The starting design was a helical minibinder of 64 residues, with its first and third helices resting against the bacterial copper chaperone PCu(A)C. Every structure and binding outcome described here was computed, and none was measured.

Target sequence: MEFKTLKLIFKQLFNLALLSGLSFTAYAQVVLVDGYVRAMPPTVPNSAAYITVENHGDATRLVAVDAPFAKEAQLHTLIEENGMIKMRQVEGFDIDSHGSLVLSESGNHIMLMGLTSPLVIDSSVDMTLKFADGTTQKISLPVKKQAEQSDGAHHHHHH

Starting design: SEEERMTEIFLQIFYMYFIQGMTYKEIIKEADELSAGLSEENKQKLRSLAKALFEYYGGSPENN

Co-folded model of the target and the binder:
């Protein structure tokens, strides 16, 4: 193999590797599995969102949420202070490679501050999850008063 | 600021209602303690927010 031919092959392989790297950055690997936004009466200016997401890629960190129907969205955790459980804003939540993140009513969650639109039951709202590596993920959540009870098979109504 | 303090107290009312399942009387007692030093107008805003949650989601403030 001549020296000129080897240089050309190396340059082509380098360019192909660069293109492959760009293609993989377009694959958002965090996916929504489940979730909802809590419905509120029009006079209450705040609510919460609860989500479960799965990470099919490298370890990452959820660092922000954009909710166009609110002035701000904050990531919150629960702390115990003087025997009382309280909420505190945090900078983010780690998500392991091939792991999941659960934000729930009784745990870590998203607080939605300064609602600018009503949260109507059975509507949907859009949010954007923002990650430490600069990637984002758009999600759509139903607006509900509470999580659906998954034990519905326990009650048989029959006439 | 007083606005930031109002926001934090509302977040605690939200938690006391949805997560801890506290009664209206219990939430009002805690909100009054947390709002010490706030204007009477802002204390009434916090009470009204708590009442709106109970009316919308169930539970009567008159029964507690």
């Amino acid at each position: 193999m001549e020296f000129k031919t080897l240089k050309l092959i190396f340059k082509q392989l380098f360019n192909l590797a660069l293109l492959s790297g760009l293609s993989f950055t377009a694959y958002a690997q965090v996916v929504l599995v489940d979730g909802y936004v809590r419905a509120m009466p029009p006079t209450v200016p705040n609510s919460a969102a609860y989500i479960t997401v799965e990470n099919h890629g490298d370890a990452t960190r959820l660092v922000a949420v954009d909710a166009p129907f609110a002035k701000e969205a904050q990531l919150h955790t629960l702390i115990e202070e003087n025997g009382m459980i309280k909420m505190r804003q945090v900078e983010g939540f780690d998500i392991d490679s091939h792991g999941s993140l659960v934000l729930s009513e009784s745990g870590n969650h998203i607080m939605l501050m300064g609602l600018t639109s009503p949260l109507v039951i059975d509507s949907s709202v859009d949010m954007t999850l923002k990650f430490a590596d600069g990637t984002t993920q758009k999600i759509s959540l139903p607006v509900k008063k509470q999580a659906e009870q998954s034990d519905g098979a326990h009650h048989h109504h029959h006439h | 600021s007083e606005e930031e303090r109002m926001t934090e107290i509302f977040l605690q009312i939200f938690y006391m209602y949805f997560i801890q399942g506290m009664t209206y009387k219990e939430i009002i007692k805690e909100a009054d303690e947390l709002s010490a030093g706030l204007s009477e107008e802002n204390k009434q805003k916090l009470r009204s927010l708590a009442k709106a949650l109970f009316e919308y989601y169930g539970g009567s403030p008159e029964n507690n």

Helix 1 lay mostly across the target's strands. F14 sat among target R38, M40, S47, A48 and M111, with F18 also against target R38 and M40. L11 met target M87, M111 and M113, F10 touched target V44 and N46, and Y15 reached target L78, I85 and M87. Helix 3 followed the target loop around M40, where Y56 and Y57 hydrogen-bonded to the backbone of target K145 and A39, respectively.

In trial 1, with F10I/Q12E/Y57Q, predicted binding got far worse than for the start. The variant could not be placed reliably, so its contacts were unknown. The replacements removed the rings that had met target V44 and N46 (F10) and target A39 and K145 (Y57), and put an acid beside target K86. Lost aromatic surface may have mattered, but the effects could not be separated.

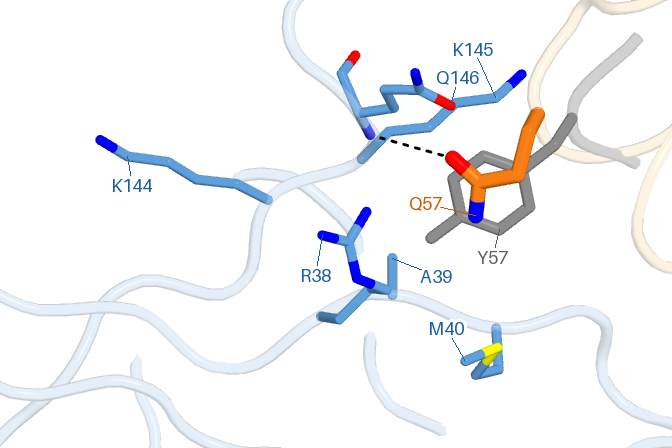
Y57Q is shown near target R38, A39 and K145, with the old side chain gray, the new one orange and target residues blue. Dashes in these pictures mark polar contacts in a single prediction; a bond that most other predictions lack is treated as absent in the text.

Trial 2, Q12D/Y56V/Y57W, made for a far worse predicted binder, again without a dependable pose. Y56 had spanned target A39, M40, P41 and K145, a reach valine probably could not match, while tryptophan lacked the hydroxyl of Y57. The starting design remained the current lead.

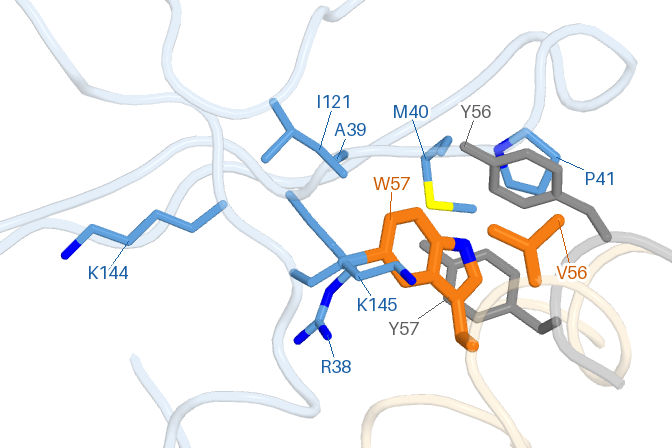
Y57W and Y56V are shown with target A39, M40, P41 and K145.

Given L49Y in trial 3, the model expected improved binding. On helix 3, leucine had touched only target V44, whereas tyrosine extended to target P45, suggesting that fuller coverage of this loop helped. Elsewhere, F10 reached target P45, Y57 met target M40, and Q20 hydrogen-bonded to the backbone of target I85, while I19 left target E105. This variant became the current lead.

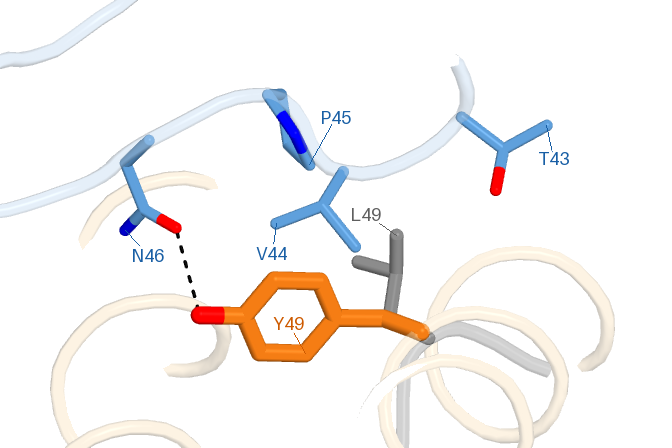
L49Y is shown beside target T43, V44, P45 and N46.

When it came to F18D/Q20V/A52V in trial 4, predicted binding got far worse. D18 traded the ring's packing against target R38 and M40 for a salt bridge to that arginine and hydrogen bonds with target Y50 and H156. V20 lost the bond to target I85, and V52 settled against target P41. The new polar contacts apparently did not repay what was lost, perhaps because charged groups are costly to strip of water.

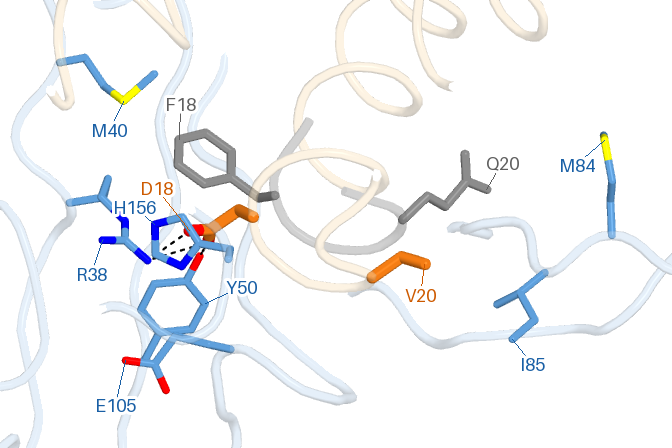
F18D and Q20V are shown with target R38, M40, Y50, I85 and H156.

In trial 5, F18E alone made for a far worse binder in the prediction, with no trustworthy placement on the target. An acid might seem a natural partner for target R38, but arginine also offers a flat face and a hydrocarbon stem. Together with target M40, these probably suited a ring better than a charge.

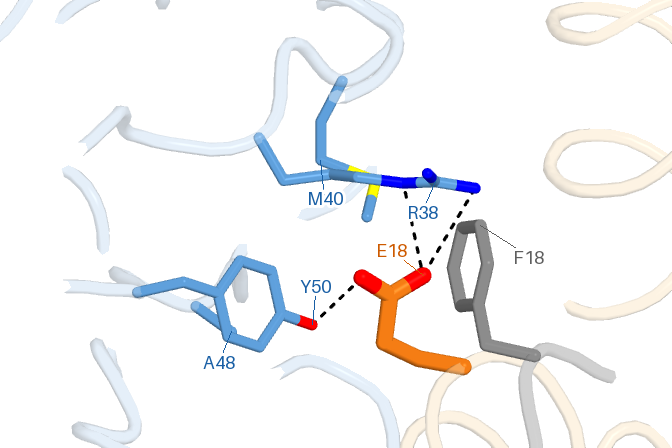
F18E is shown near target R38, M40, A48 and Y50.

Given L11I/F18L/Y56R in trial 6, expected binding was greatly diminished. L11 had nestled against target H76 and the cluster of M87, M111 and M113, while F18 and Y56 had both touched target M40. No reliable pose emerged to explain the loss, though removing both rings from that methionine was a plausible contributor.

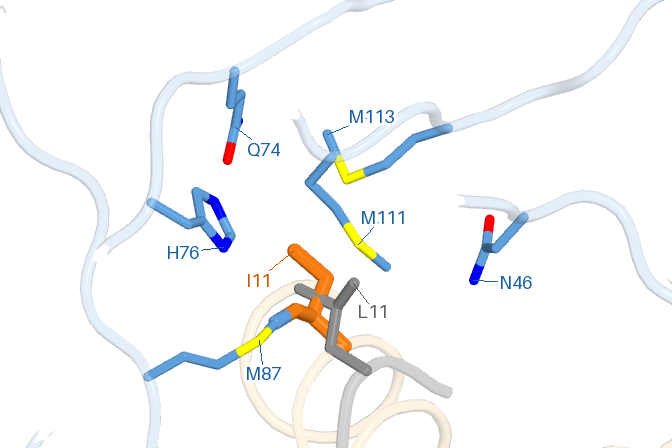
L11I is shown among target H76, M87, M111 and M113.

With F18Y in trial 7, modelled binding got worse. The tyrosine only grazed target R38 and Q146 and no longer lay against target M40. Nearby, F14 lost target S47 and A48. Small gains at F10 and A52 did not compensate. As with the acids, added polarity at position 18 seemed to spoil a nonpolar fit.

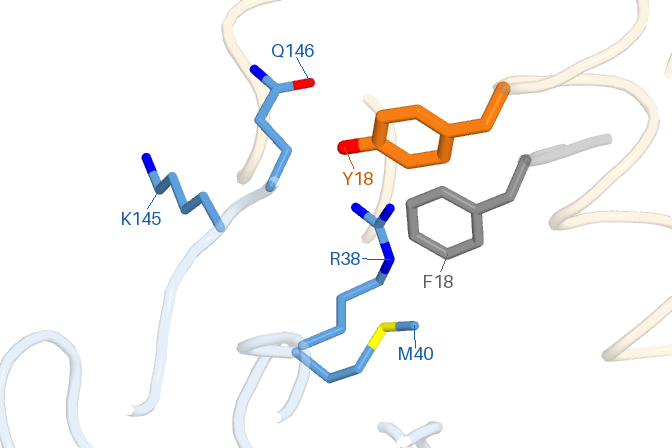
F18Y is shown with target R38, M40, K145 and Q146.

Trial 8, Y49I, made for an essentially unchanged predicted binder. Isoleucine still covered target V44 and P45, although the binder shifted, bringing F14 to target M87 and breaking the bond from Q20 to target I85. Reaching the proline, which the original leucine had not done, may have mattered more than having a ring. The current lead kept Y49.

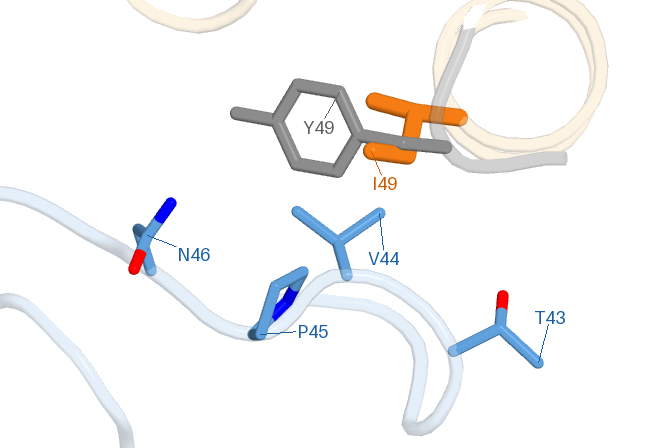
Y49I is shown beside target V44, P45 and N46.

Given F10I/M22V/Y56I in trial 9, the model expected much weaker binding. I56 retained only target P41, giving up target A39, M40 and the hydrogen bond to K145. Position 10 moved from target P45 to N46, and loop position 22 had no lasting contact in either form. As the binder shifted, F14 also lost target S47, A48 and M111, so the damage seemed to spread beyond the replaced residues.

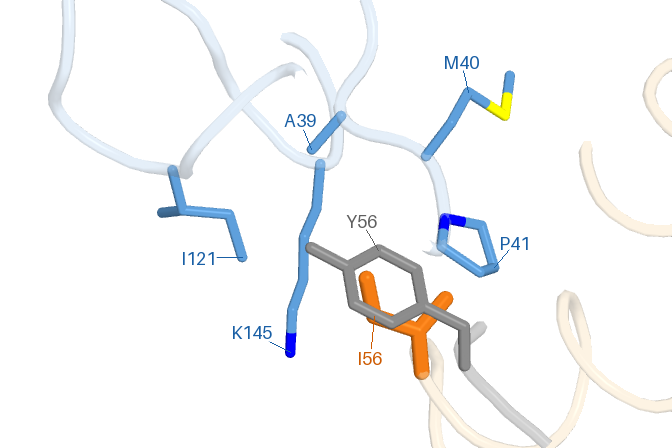
Y56I is shown with target A39, M40, P41 and K145.

When it came to F10Y/L11F/Y49I in trial 10, predicted binding got worse. Y10 stayed on target P45, but F11 lost target H76 and M113, and I49 held only target V44 in a shifted pose. Since Y49I alone had been neutral, suspicion fell on helix 1, where a rigid ring at position 11 may have fitted the target's methionines poorly.

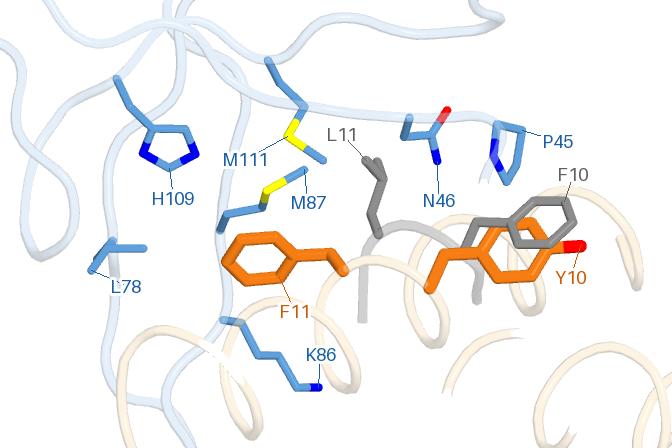
L11F and F10Y are shown near target P45, N46, M87 and M111.

In trial 11, Y56W made for a worse modelled binder. Tryptophan kept target M40 and P41 and the backbone hydrogen bond with target K145, but exchanged target A39 for I121. These modest changes did not fully explain the result, although the larger ring may have sat less snugly along the loop.

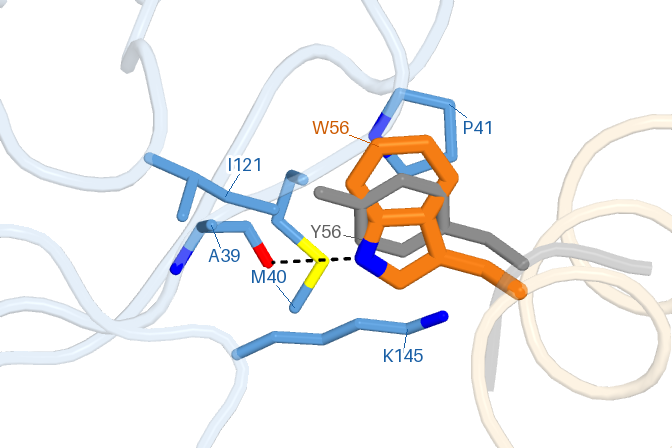
Y56W is shown among target A39, M40, P41, I121 and K145.

Given Q12I/F14N/Y56W in trial 12, expected binding fell sharply. I12 gained packing against target I85 and M87, and W56 again reached target I121. N14, however, merely brushed target R38 and M40, leaving target S47, A48 and M111 behind. The binder shifted, and F18 lost target M40. Because Y56W alone had cost less, the missing F14 ring was a likely further cause.

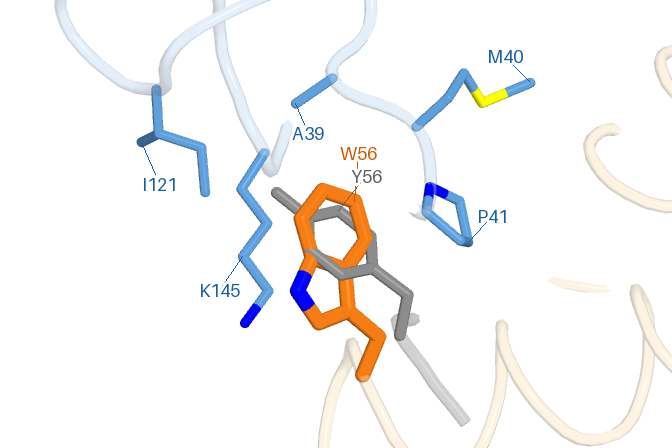
Y56W is shown beside target A39, M40, P41 and I121.

With L11N in trial 13, predicted binding got far better. Asparagine gave up leucine's contacts with target H76 and M87, stayed against target M111 and M113, and formed a hydrogen bond to target N46. A short amide probably suited this spot because it could satisfy a polar neighbour at the edge of the methionine patch. The gain came even though Q20 lost its bond to target I85 and Y57 left target M40. The current lead now carried L11N/L49Y.

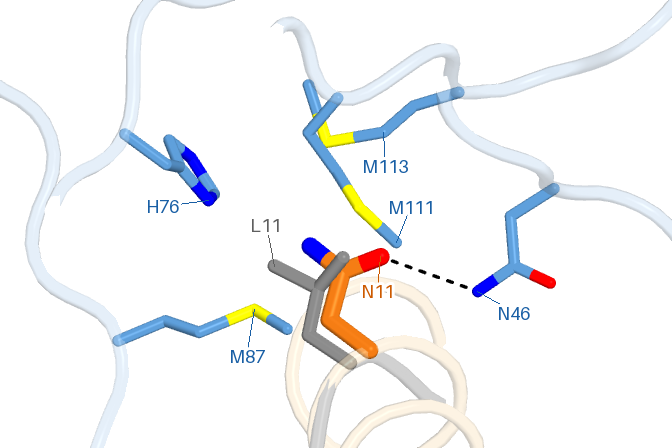
L11N is shown with target N46, H76, M87, M111 and M113.

Trial 14, F14K, made for a far worse predicted binder that had no convincing pose. Phenylalanine had filled the space lined by target R38, M40, S47, A48 and M111. Lysine would presumably have buried a positive charge there, close to the arginine, while offering no flat surface for packing.

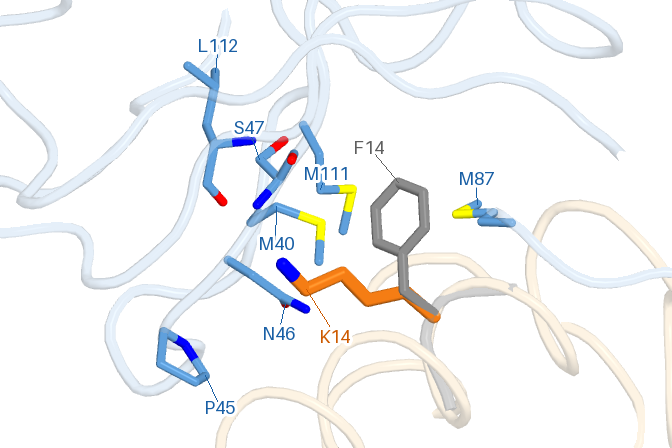
F14K is shown laid onto the earlier design's pose, near target M40, S47 and M111.

Given F10Y/Y15L/I19V in trial 15, the model expected improved binding. Y10 preserved the contact with target P45 and the backbone hydrogen bond to target N46. L15 kept tyrosine's packing against target L78, I85, K86 and M87 without its hydrogen bonds, and position 19 moved from target M87 to I85. Meanwhile, Q12 and Q20 bonded to the backbone of target I85 and G83, respectively, and M16 met target M84. Smaller side chains may have let helix 1 settle against this strand, though no replacement was tested alone. All three entered the current lead.

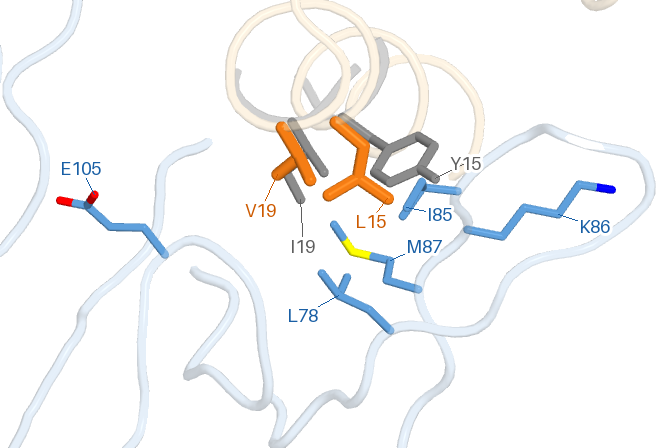
Y15L and I19V are shown with target L78, I85, K86 and M87.

When it came to N11I/E30W/Y56L in trial 16, predicted binding got far worse. I11 lost the hydrogen bond to target N46 and the packing against target M111 and M113. L56 kept its backbone bond but no longer packed against target A39 or K145. On helix 2, W30 touched target M84 just as glutamate had, so positions 11 and 56 were the likelier causes.

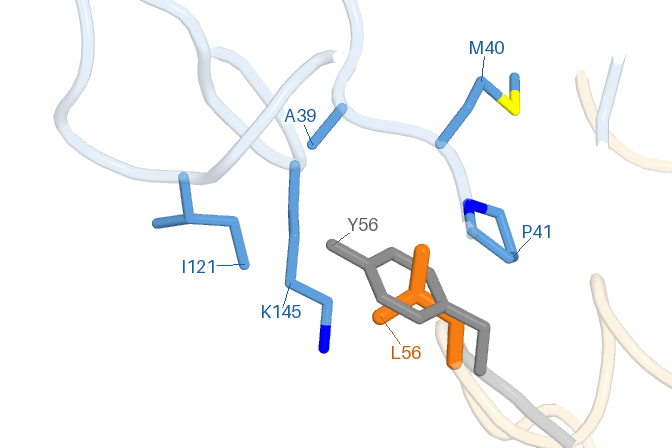
Y56L is shown near target A39, M40, P41 and K145.

In trial 17, F14L made for a worse binder in the model. Leucine held target M40 and S47 but lost target R38, A48 and M111, and helix 3 also shed contacts with target M40 and P41. A smaller nonpolar residue was tolerated better than lysine, yet apparently left the site underfilled. The current lead kept F14.

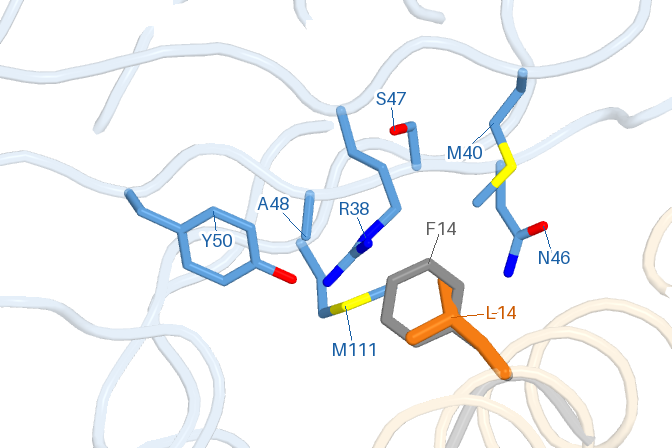
F14L is shown among target R38, M40, S47, A48 and M111.

The best design overall came from trial 15 and carried F10Y/L11N/Y15L/I19V/L49Y. It was predicted to bind far better than the start, with a confidently modelled interface.

Final design: SEEERMTEIYNQIFLMYFVQGMTYKEIIKEADELSAGLSEENKQKLRSYAKALFEYYGGSPENN

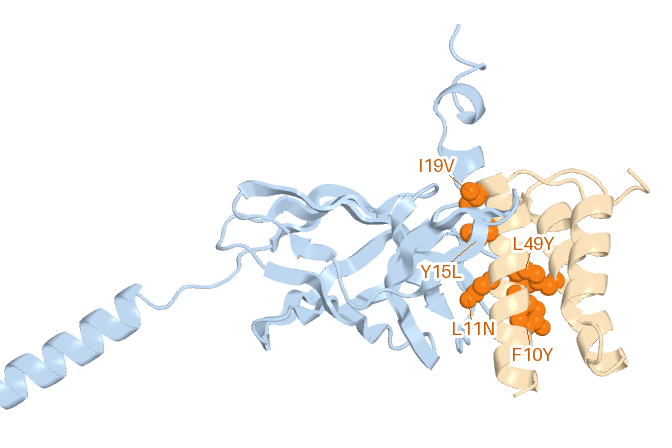
The whole final complex is shown with the target pale blue, the binder pale orange and the side chains that differ from the start as orange spheres.

Taken together, the predictions favored aromatic packing around target M40: phenylalanine at binder positions 14 and 18, and tyrosine at 56. Y57 added a hydrogen bond to the backbone of target A39, though its contribution was never isolated. Position 11 did best with asparagine, able to bond to target N46 beside the methionines, and position 49 with a side chain covering target V44 and P45, whether tyrosine or isoleucine. Compact nonpolar residues at 15 and 19, facing the target's I85 strand, were favored as a set with Y10.

The predictions argued against charge or a smaller side chain at 14, an acid or an added hydroxyl at 18, and tryptophan at 56. Every combination that removed the ring at 56 also fared poorly. In these models, the target favored a binder that kept its close-fitting rings and placed hydrogen-bonding groups around them, where a partner was within reach.